The starting design was a 69-residue minibinder directed at a bacterial UDP-N-acetylglucosamine kinase.

Target sequence: MDAATEIRDPGLTVPRFAPRQIEAEIARRLPEEARSTGQPTIVIIMGPICAGKTTLRRQKFASGYVLVDAAQLFIDLGGIDLDFPSTLLEPMEAVGAEVARRAVAGRMNIVTEIVGAKFEPVKELADAMQAAGYKADFEFAYADLPECLERERGRTMDNVSSYYAEKFQMRWLVEAARMRPQ

Starting binder sequence: MSEEEELIYDLSDYSDDFKQFRFLYLVSKYFKKKGKSPKFTYEDGRIIARADGYVYYLTDDGKIIRRRI

Modelled complex:
Amino acid sequence: MDAATEIRDPGLTVPRFAPRQIEAEIARRLPEEARSTGQPTIVIIMGPICAGKTTLRRQKFASGYVLVDAAQLFIDLGGIDLDFPSTLLEPMEAVGAEVARRAVAGRMNIVTEIVGAKFEPVKELADAMQAAGYKADFEFAYADLPECLERERGRTMDNVSSYYAEKFQMRWLVEAARMRPQ
Amino acid sequence: MSEEEELIYDLSDYSDDFKQFRFLYLVSKYFKKKGKSPKFTYEDGRIIARADGYVYYLTDDGKIIRRRI
Repeated sequence: MDAATEIRDPGLTVPRFAPRQIEAEIARRLPEEARSTGQPTIVIIMGPICAGKTTLRRQKFASGYVLVDAAQLFIDLGGIDLDFPSTLLEPMEAVGAEVARRAVAGRMNIVTEIVGAKFEPVKELADAMQAAGYKADFEFAYADLPECLERERGRTMDNVSSYYAEKFQMRWLVEAARMRPQ
Repeated sequence: MSEEEELIYDLSDYSDDFKQFRFLYLVSKYFKKKGKSPKFTYEDGRIIARADGYVYYLTDDGKIIRRRI
């Protein structure tokens, strides 16, 4: 497959998505393999920027989980670092919030990546998910600080900052958890 | 401190916001040196680490405590 496999919808000259495209993006993020057979689990991967959270996720949680990740969603929709969340805010909200809502309503296993430097928002998320019947598990992507700085200097800049992104996915999940009937 | 509980680290000088992150960092660092991965779970409003026959947790006053399972 040539470079065409990375093509976002060619109609994105104005970054708007048709309802069909929004539904397609939602559907591809809700694999049946993520349905729990018992108590559903949310895995919250924490750690500093550049600590290897995405590598850990891809190694341990590649299948069987719904990924709720605003930065990855923004990139998937054709975003660039300096644009987050501006021109893609509306489709991001439409896809991300609905993926979270359907995943929780369907008792699907969920994985999400955050820095998590401040605990109060993390505690709010974990509490809300537990109240919705989820087990909350954590992973911590460890790296020495000098090693993290070397990785940060070597990164390409087509990624969105995790600090901005995590507020969106945490809100989506908390709201989804609070909508779920007991 | 009850019997079998050990003080591992004292984080009382850190701001409350960062103590839990530092707990995760320090426990992960310690076990990485031993070639092991702790299991972190959320219980009773806090993150608990289990590894190597111990439970690790952060107290309200900022101490990292371990207890043999």

The binder's first helix lay across target F119, F140 and Y142, with binder F21 nestled against neighboring target loops. Its second strand paired with a target strand through backbone hydrogen bonds to A136 and F138. All structures and outcomes described here were computed from models of the interface rather than measured. Each variant carried binder substitutions and was compared with the best design so far, called the reference.

## Variant 1

K29→G removed a helix side chain that rested on target Y142. The model indicated essentially unaltered binding, and the substitution was not kept. Glycine only grazed Y142, while binder S28 gained contact with target F140, suggesting that the lysine contributed little.

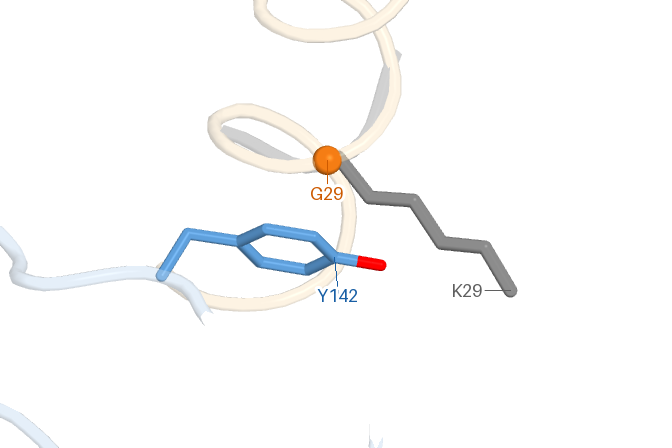
K29→G beside target Y142, with the old side chain gray, the new residue orange and the target blue. Here and below, any dashes link polar atoms that lie close in one sampled model; some don't hold up in repeat predictions, and the text doesn't count them.

## Variant 2

F21→M replaced the ring lying against target G47, P48, V115, G116, A117 and F140. Binding was expected to stay about level, and the reference was retained. Methionine lost the G116 and A117 contacts, but binder F18 gained a backbone hydrogen bond to A117, perhaps compensating.

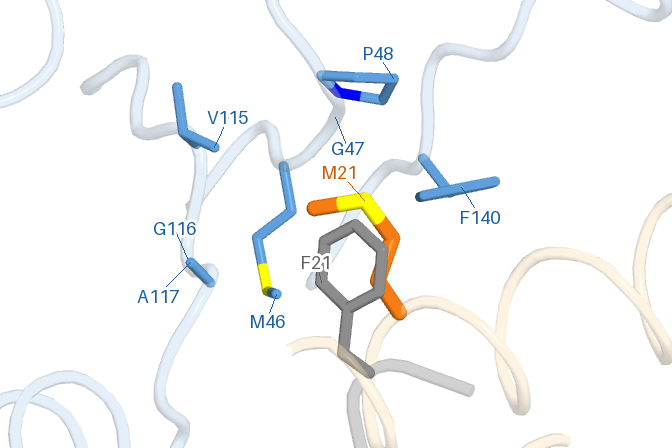
F21→M among target G47, P48, V115, G116, A117 and F140.

## Variant 3

F18→G + Y25→F + Y42→K + I47→E altered both helix and sheet. On the target, binder F18 had grazed A117, Y25 had touched F140 and Y142, Y42 had bridged D127 and F138, and I47 had touched F119 and F138. The set amounted to a large predicted downgrade, with no reliable bound arrangement. Placing charges against the target's phenylalanines was a plausible cause, though no substitution was isolated.

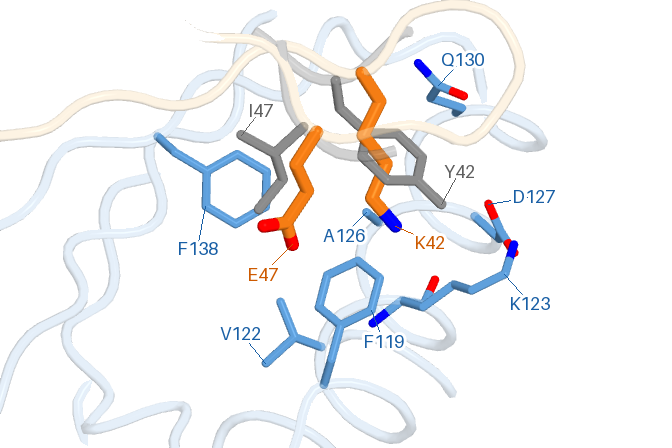
Y42→K + I47→E overlaid on the reference pose, near target F119, D127 and F138.

## Variant 4

F18→Y + Q20→R + L24→F + F40→S changed residues that met target A117, F119, M46 and F138, respectively. Predicted affinity fell sharply, and the binder could not be placed with confidence. Losing the ring at position 40 or crowding the helix face may have contributed.

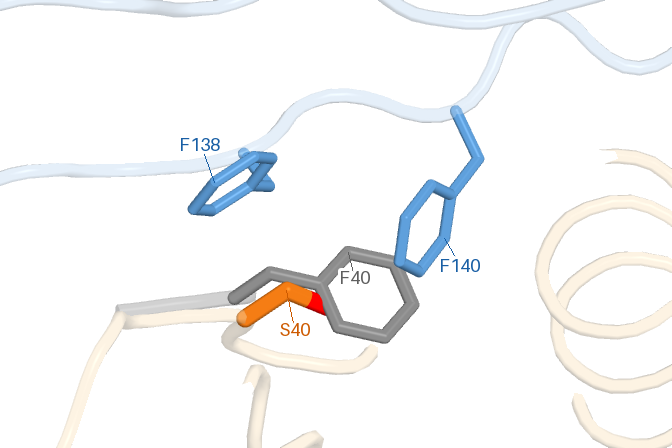
F40→S beside target F138 and F140.

## Variant 5

Y42→R replaced a strand tyrosine that lay against target A126, D127, Q130, A136 and F138 and hydrogen-bonded to D127. Relative to the reference, the modelled interaction became much weaker, and no dependable pose emerged. Although arginine could in principle pair with D127, it probably could not reproduce the ring's packing between the target's helix and strand.

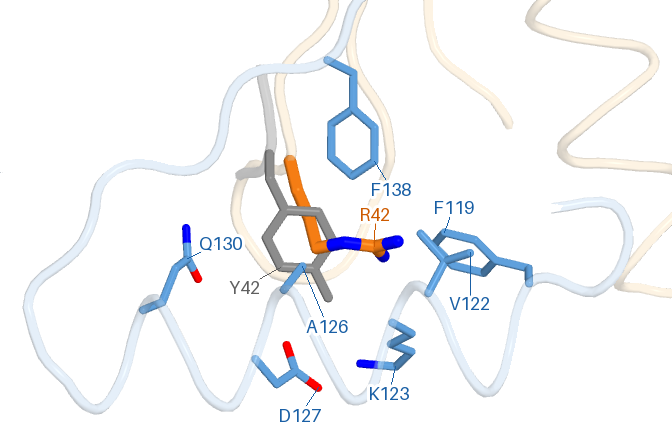
Y42→R overlaid on the reference pose, near target A126, D127, Q130 and F138.

## Variant 6

Q20→M exchanged a polar helix residue that leaned on target F119. The model indicated improved binding, and this variant became the reference. Methionine touched the same ring. It resembles glutamine in length but lacks the water-seeking amide, so it probably suited this nonpolar surface better.

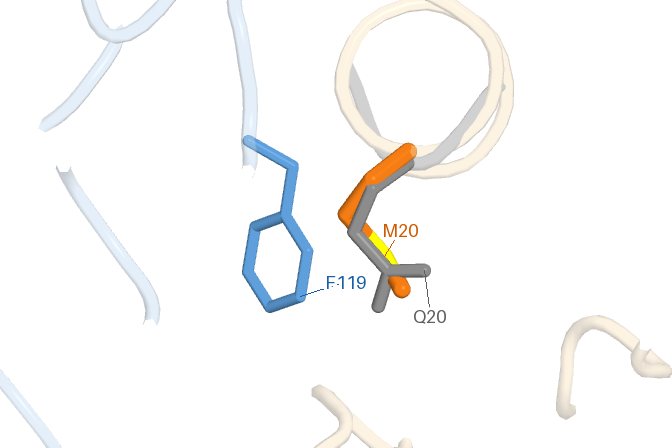
Q20→M beside target F119.

## Variant 7

L24→F enlarged a helix residue seated on target M46 and F140. Binding was expected to drop far below that of the reference. The ring also reached target F138, and binder D17 gained contact with target K118, but binder F21 lost target A117. The extra bulk may have shifted the helix out of its close fit.

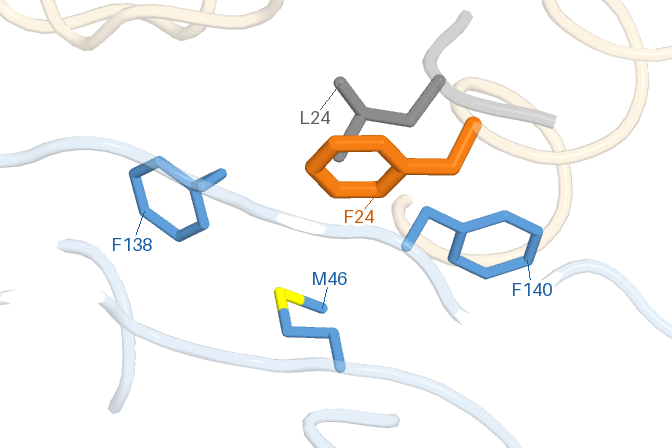
L24→F among target M46, F138 and F140.

## Variant 8

In F18→Y + F21→T + F40→L + T41→A, the original helix residues had touched the target loops around A117. Binder F40 had paired with target F138, and T41 had brushed target A136 and D137. The combination was a predicted downgrade. Binder Y18 gained a hydrogen bond to target Y163, but T21 touched only target F140, and binder positions 40 and 42 lost their backbone hydrogen bonds. The lost packing and strand pairing probably outweighed the gain.

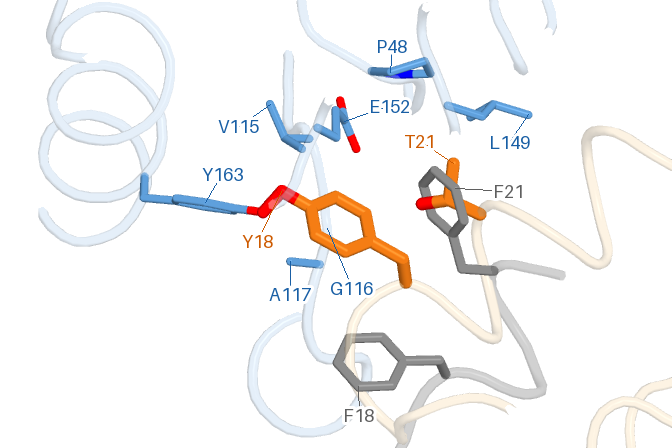
F21→T + F18→Y near target P48, V115, A117 and Y163.

## Variant 9

M20→F + S28→I + K29→R + K63→L changed the binder's methionine on target F119, its serine and lysine on target Y142, and a strand lysine without lasting contact. Predicted affinity dropped steeply, leaving no trustworthy pose. Larger side chains along the helix face may have prevented a close approach.

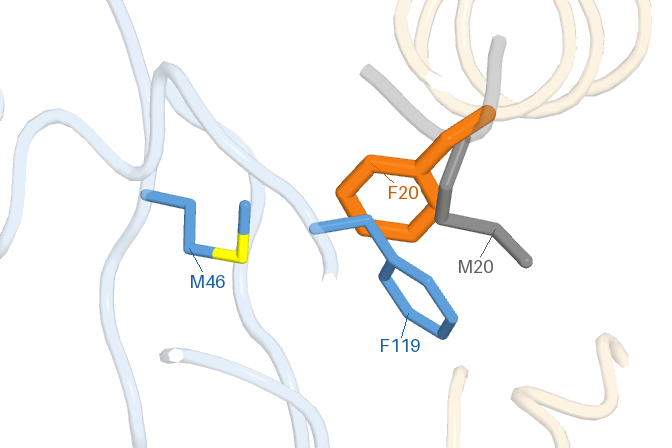
M20→F near target M46 and F119.

## Variant 10

Y42→E put an acid in place of the ring between target D127 and F138. The computed interaction was much weaker than the reference's, with no convincing placement. As with arginine, loss of aromatic packing was the likely cause, here perhaps compounded by repulsion from D127.

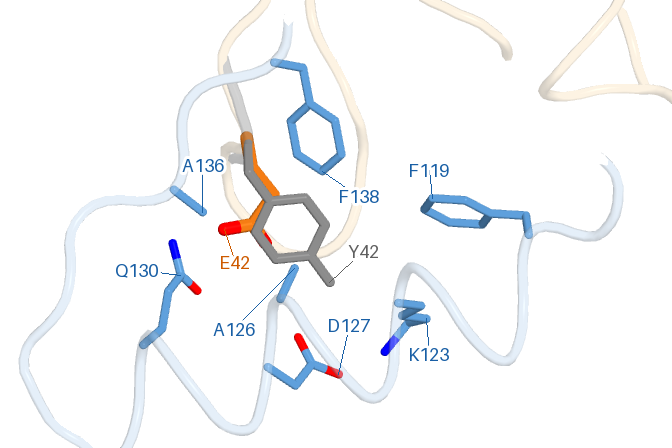
Y42→E overlaid on the reference pose, near target D127, Q130 and F138.

## Variant 11

Y42→W enlarged the same ring beside target A126, D127 and F138. The model indicated impaired binding. Tryptophan preserved the hydrogen bonds and reached target F119 and K123, while binder I47 lost its contact with F119. An aromatic residue apparently sustained the pose, but the larger one may have displaced its neighbor.

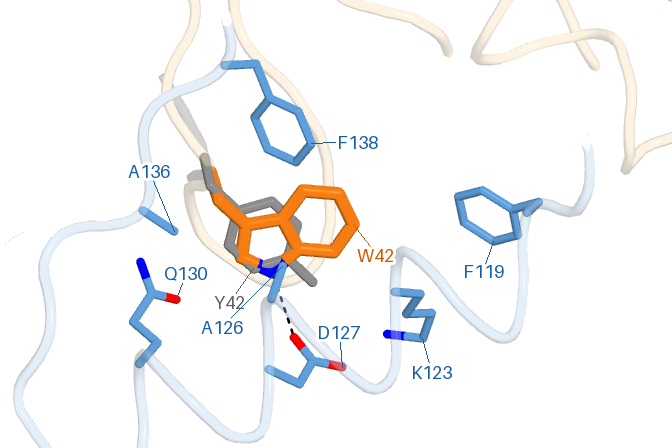
Y42→W among target F119, K123, D127 and F138.

## Variant 12

D17→S + F21→V + R22→E + Y42→I replaced the binder's rings at the target's V115 loop and beside target D127. Binder D17 had made a backbone hydrogen bond to target F119, and R22 had skimmed target L145. Binding was expected to decrease greatly, and no reliable complex emerged. Short, branched side chains probably could not fill the two aromatic sites, though the charge changes may also have mattered.

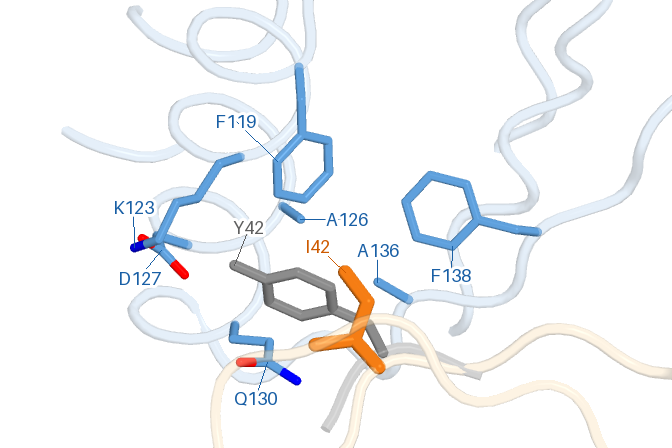
Y42→I overlaid on the reference pose, near target A126, D127 and F138.

## Variant 13

F40→W enlarged the strand residue that packed against target F138 and bonded to its backbone. This was a major downgrade in predicted binding. Both interactions survived, although binder Y25 lost contact with target F140. The indole may have disturbed the helix, but the contacts alone did not explain so large a loss.

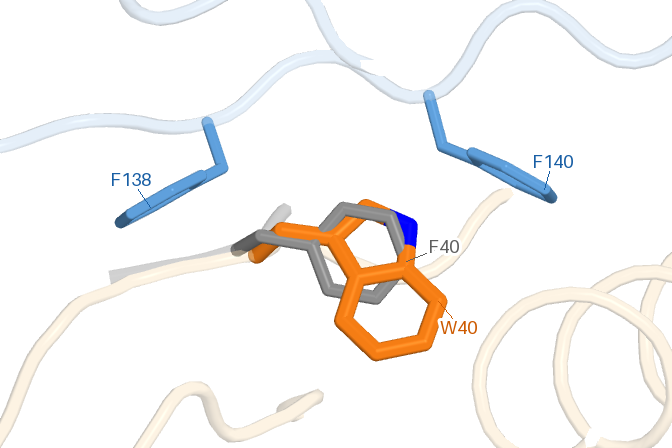
F40→W beside target F138 and F140.

## Variant 14

R22→T + L24→T + Y25→F + K32→G reworked the helix surface facing target M46, F140, Y142 and L145. Predicted affinity went down markedly. Binder T24 hydrogen-bonded to target Y142 but lost M46, and binder T22 and G32 made no lasting contact. Binder F21 withdrew from target V115, G116 and A117 as binder F18 gained contacts there. The new interactions apparently could not replace the original nonpolar fit.

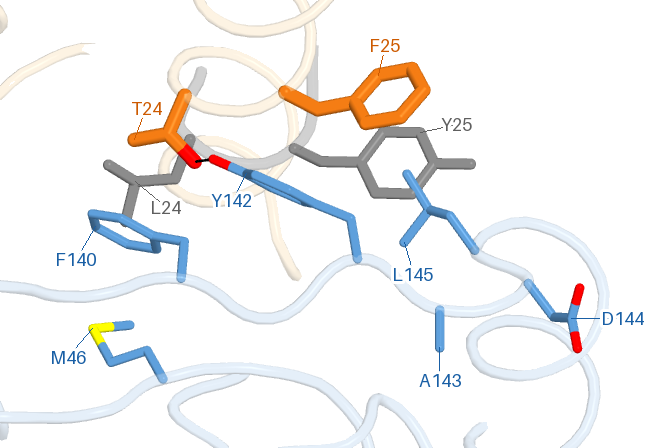
Y25→F + L24→T near target M46, F140, Y142 and L145.

## Variant 15

E4→D + Y14→L + S15→D + T41→S changed three loop residues without persistent target contact and a strand threonine that brushed target A136 and D137. Relative to the reference, the modelled interaction grew stronger, and all four substitutions were carried forward alongside M20. None of the new residues touched the target steadily, and binder F40 and Y42 lost their backbone hydrogen bonds. The contacts therefore did not explain the gain, and no single substitution could be credited.

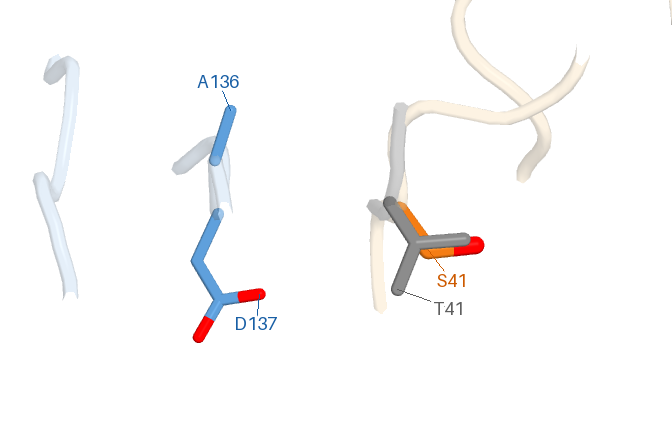
T41→S beside target A136 and D137.

## Variant 16

S28→I enlarged a small helix residue lying against target F140 and Y142. The model indicated severely impaired binding. Isoleucine kept both contacts, but binder D17 lost its backbone bond to target F119, F18 left target K118, and L24 left target M46. The branched side chain may have acted as a wedge under the helix.

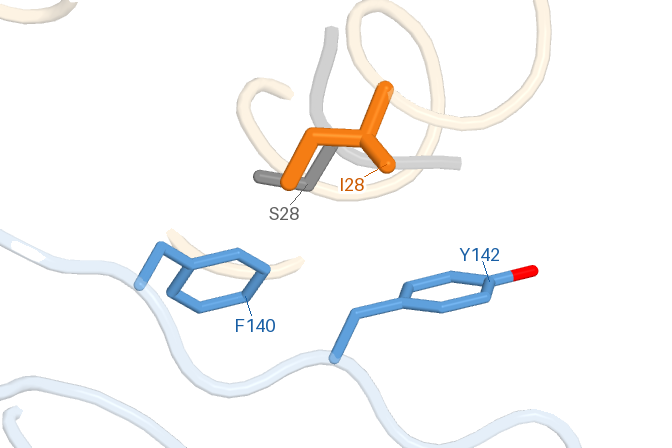
S28→I beside target F140 and Y142.

## Variant 17

M20→Q + F21→L + S28→L + I47→L altered residues touching target F119, V115, Y142 and F138, respectively. Binding was expected to fall far below the reference, and no credible pose was found. Undoing the favorable methionine and again enlarging position 28 were plausible contributors.

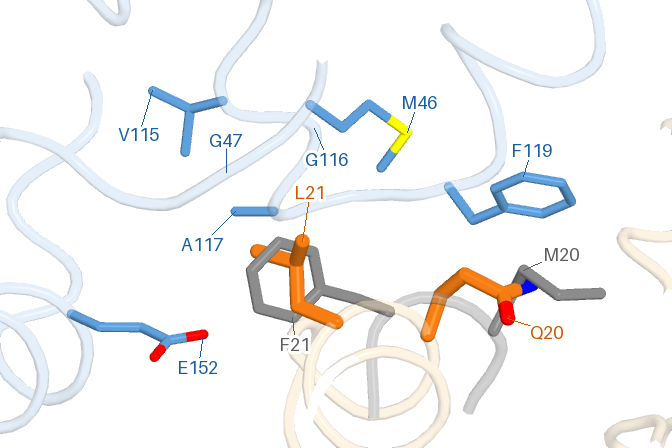
F21→L + M20→Q near target G47, V115, A117 and F119.

## The resulting design

Variant 15 was the overall best, with predicted binding far better than that of the starting design. It carried E4→D + Y14→L + S15→D + Q20→M + T41→S.

Final binder sequence: MSEDEELIYDLSDLDDDFKMFRFLYLVSKYFKKKGKSPKFSYEDGRIIARADGYVYYLTDDGKIIRRRI

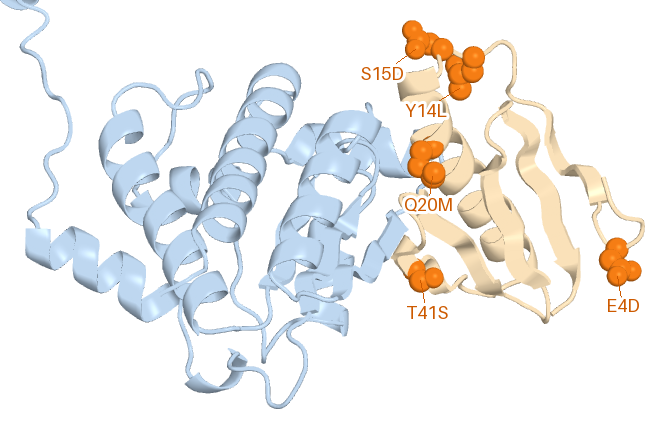
The final complex, with the target pale blue, the binder pale orange and side chains that differ from the start as orange spheres.

The predictions favored a closely fitted, largely nonpolar face over target M46, F119, F138, F140 and Y142. On the binder helix, this meant methionine at 20, phenylalanine at 21 (with methionine about equal), leucine at 24 and a small residue at 28. Binder Y25 and I47 completed the packing but were never changed alone, while the side chain of K29 appeared dispensable. On the second strand, the models preferred phenylalanine at 40 and tyrosine at 42, which combined aromatic packing with a hydrogen bond to target D127. The substitutions at binder positions 4, 14, 15 and 41 were supported only as a group. Above all, the predictions disfavored either charge at 42 and extra bulk at 24, 28, 40 or 42, even when the larger side chain reached more of the target.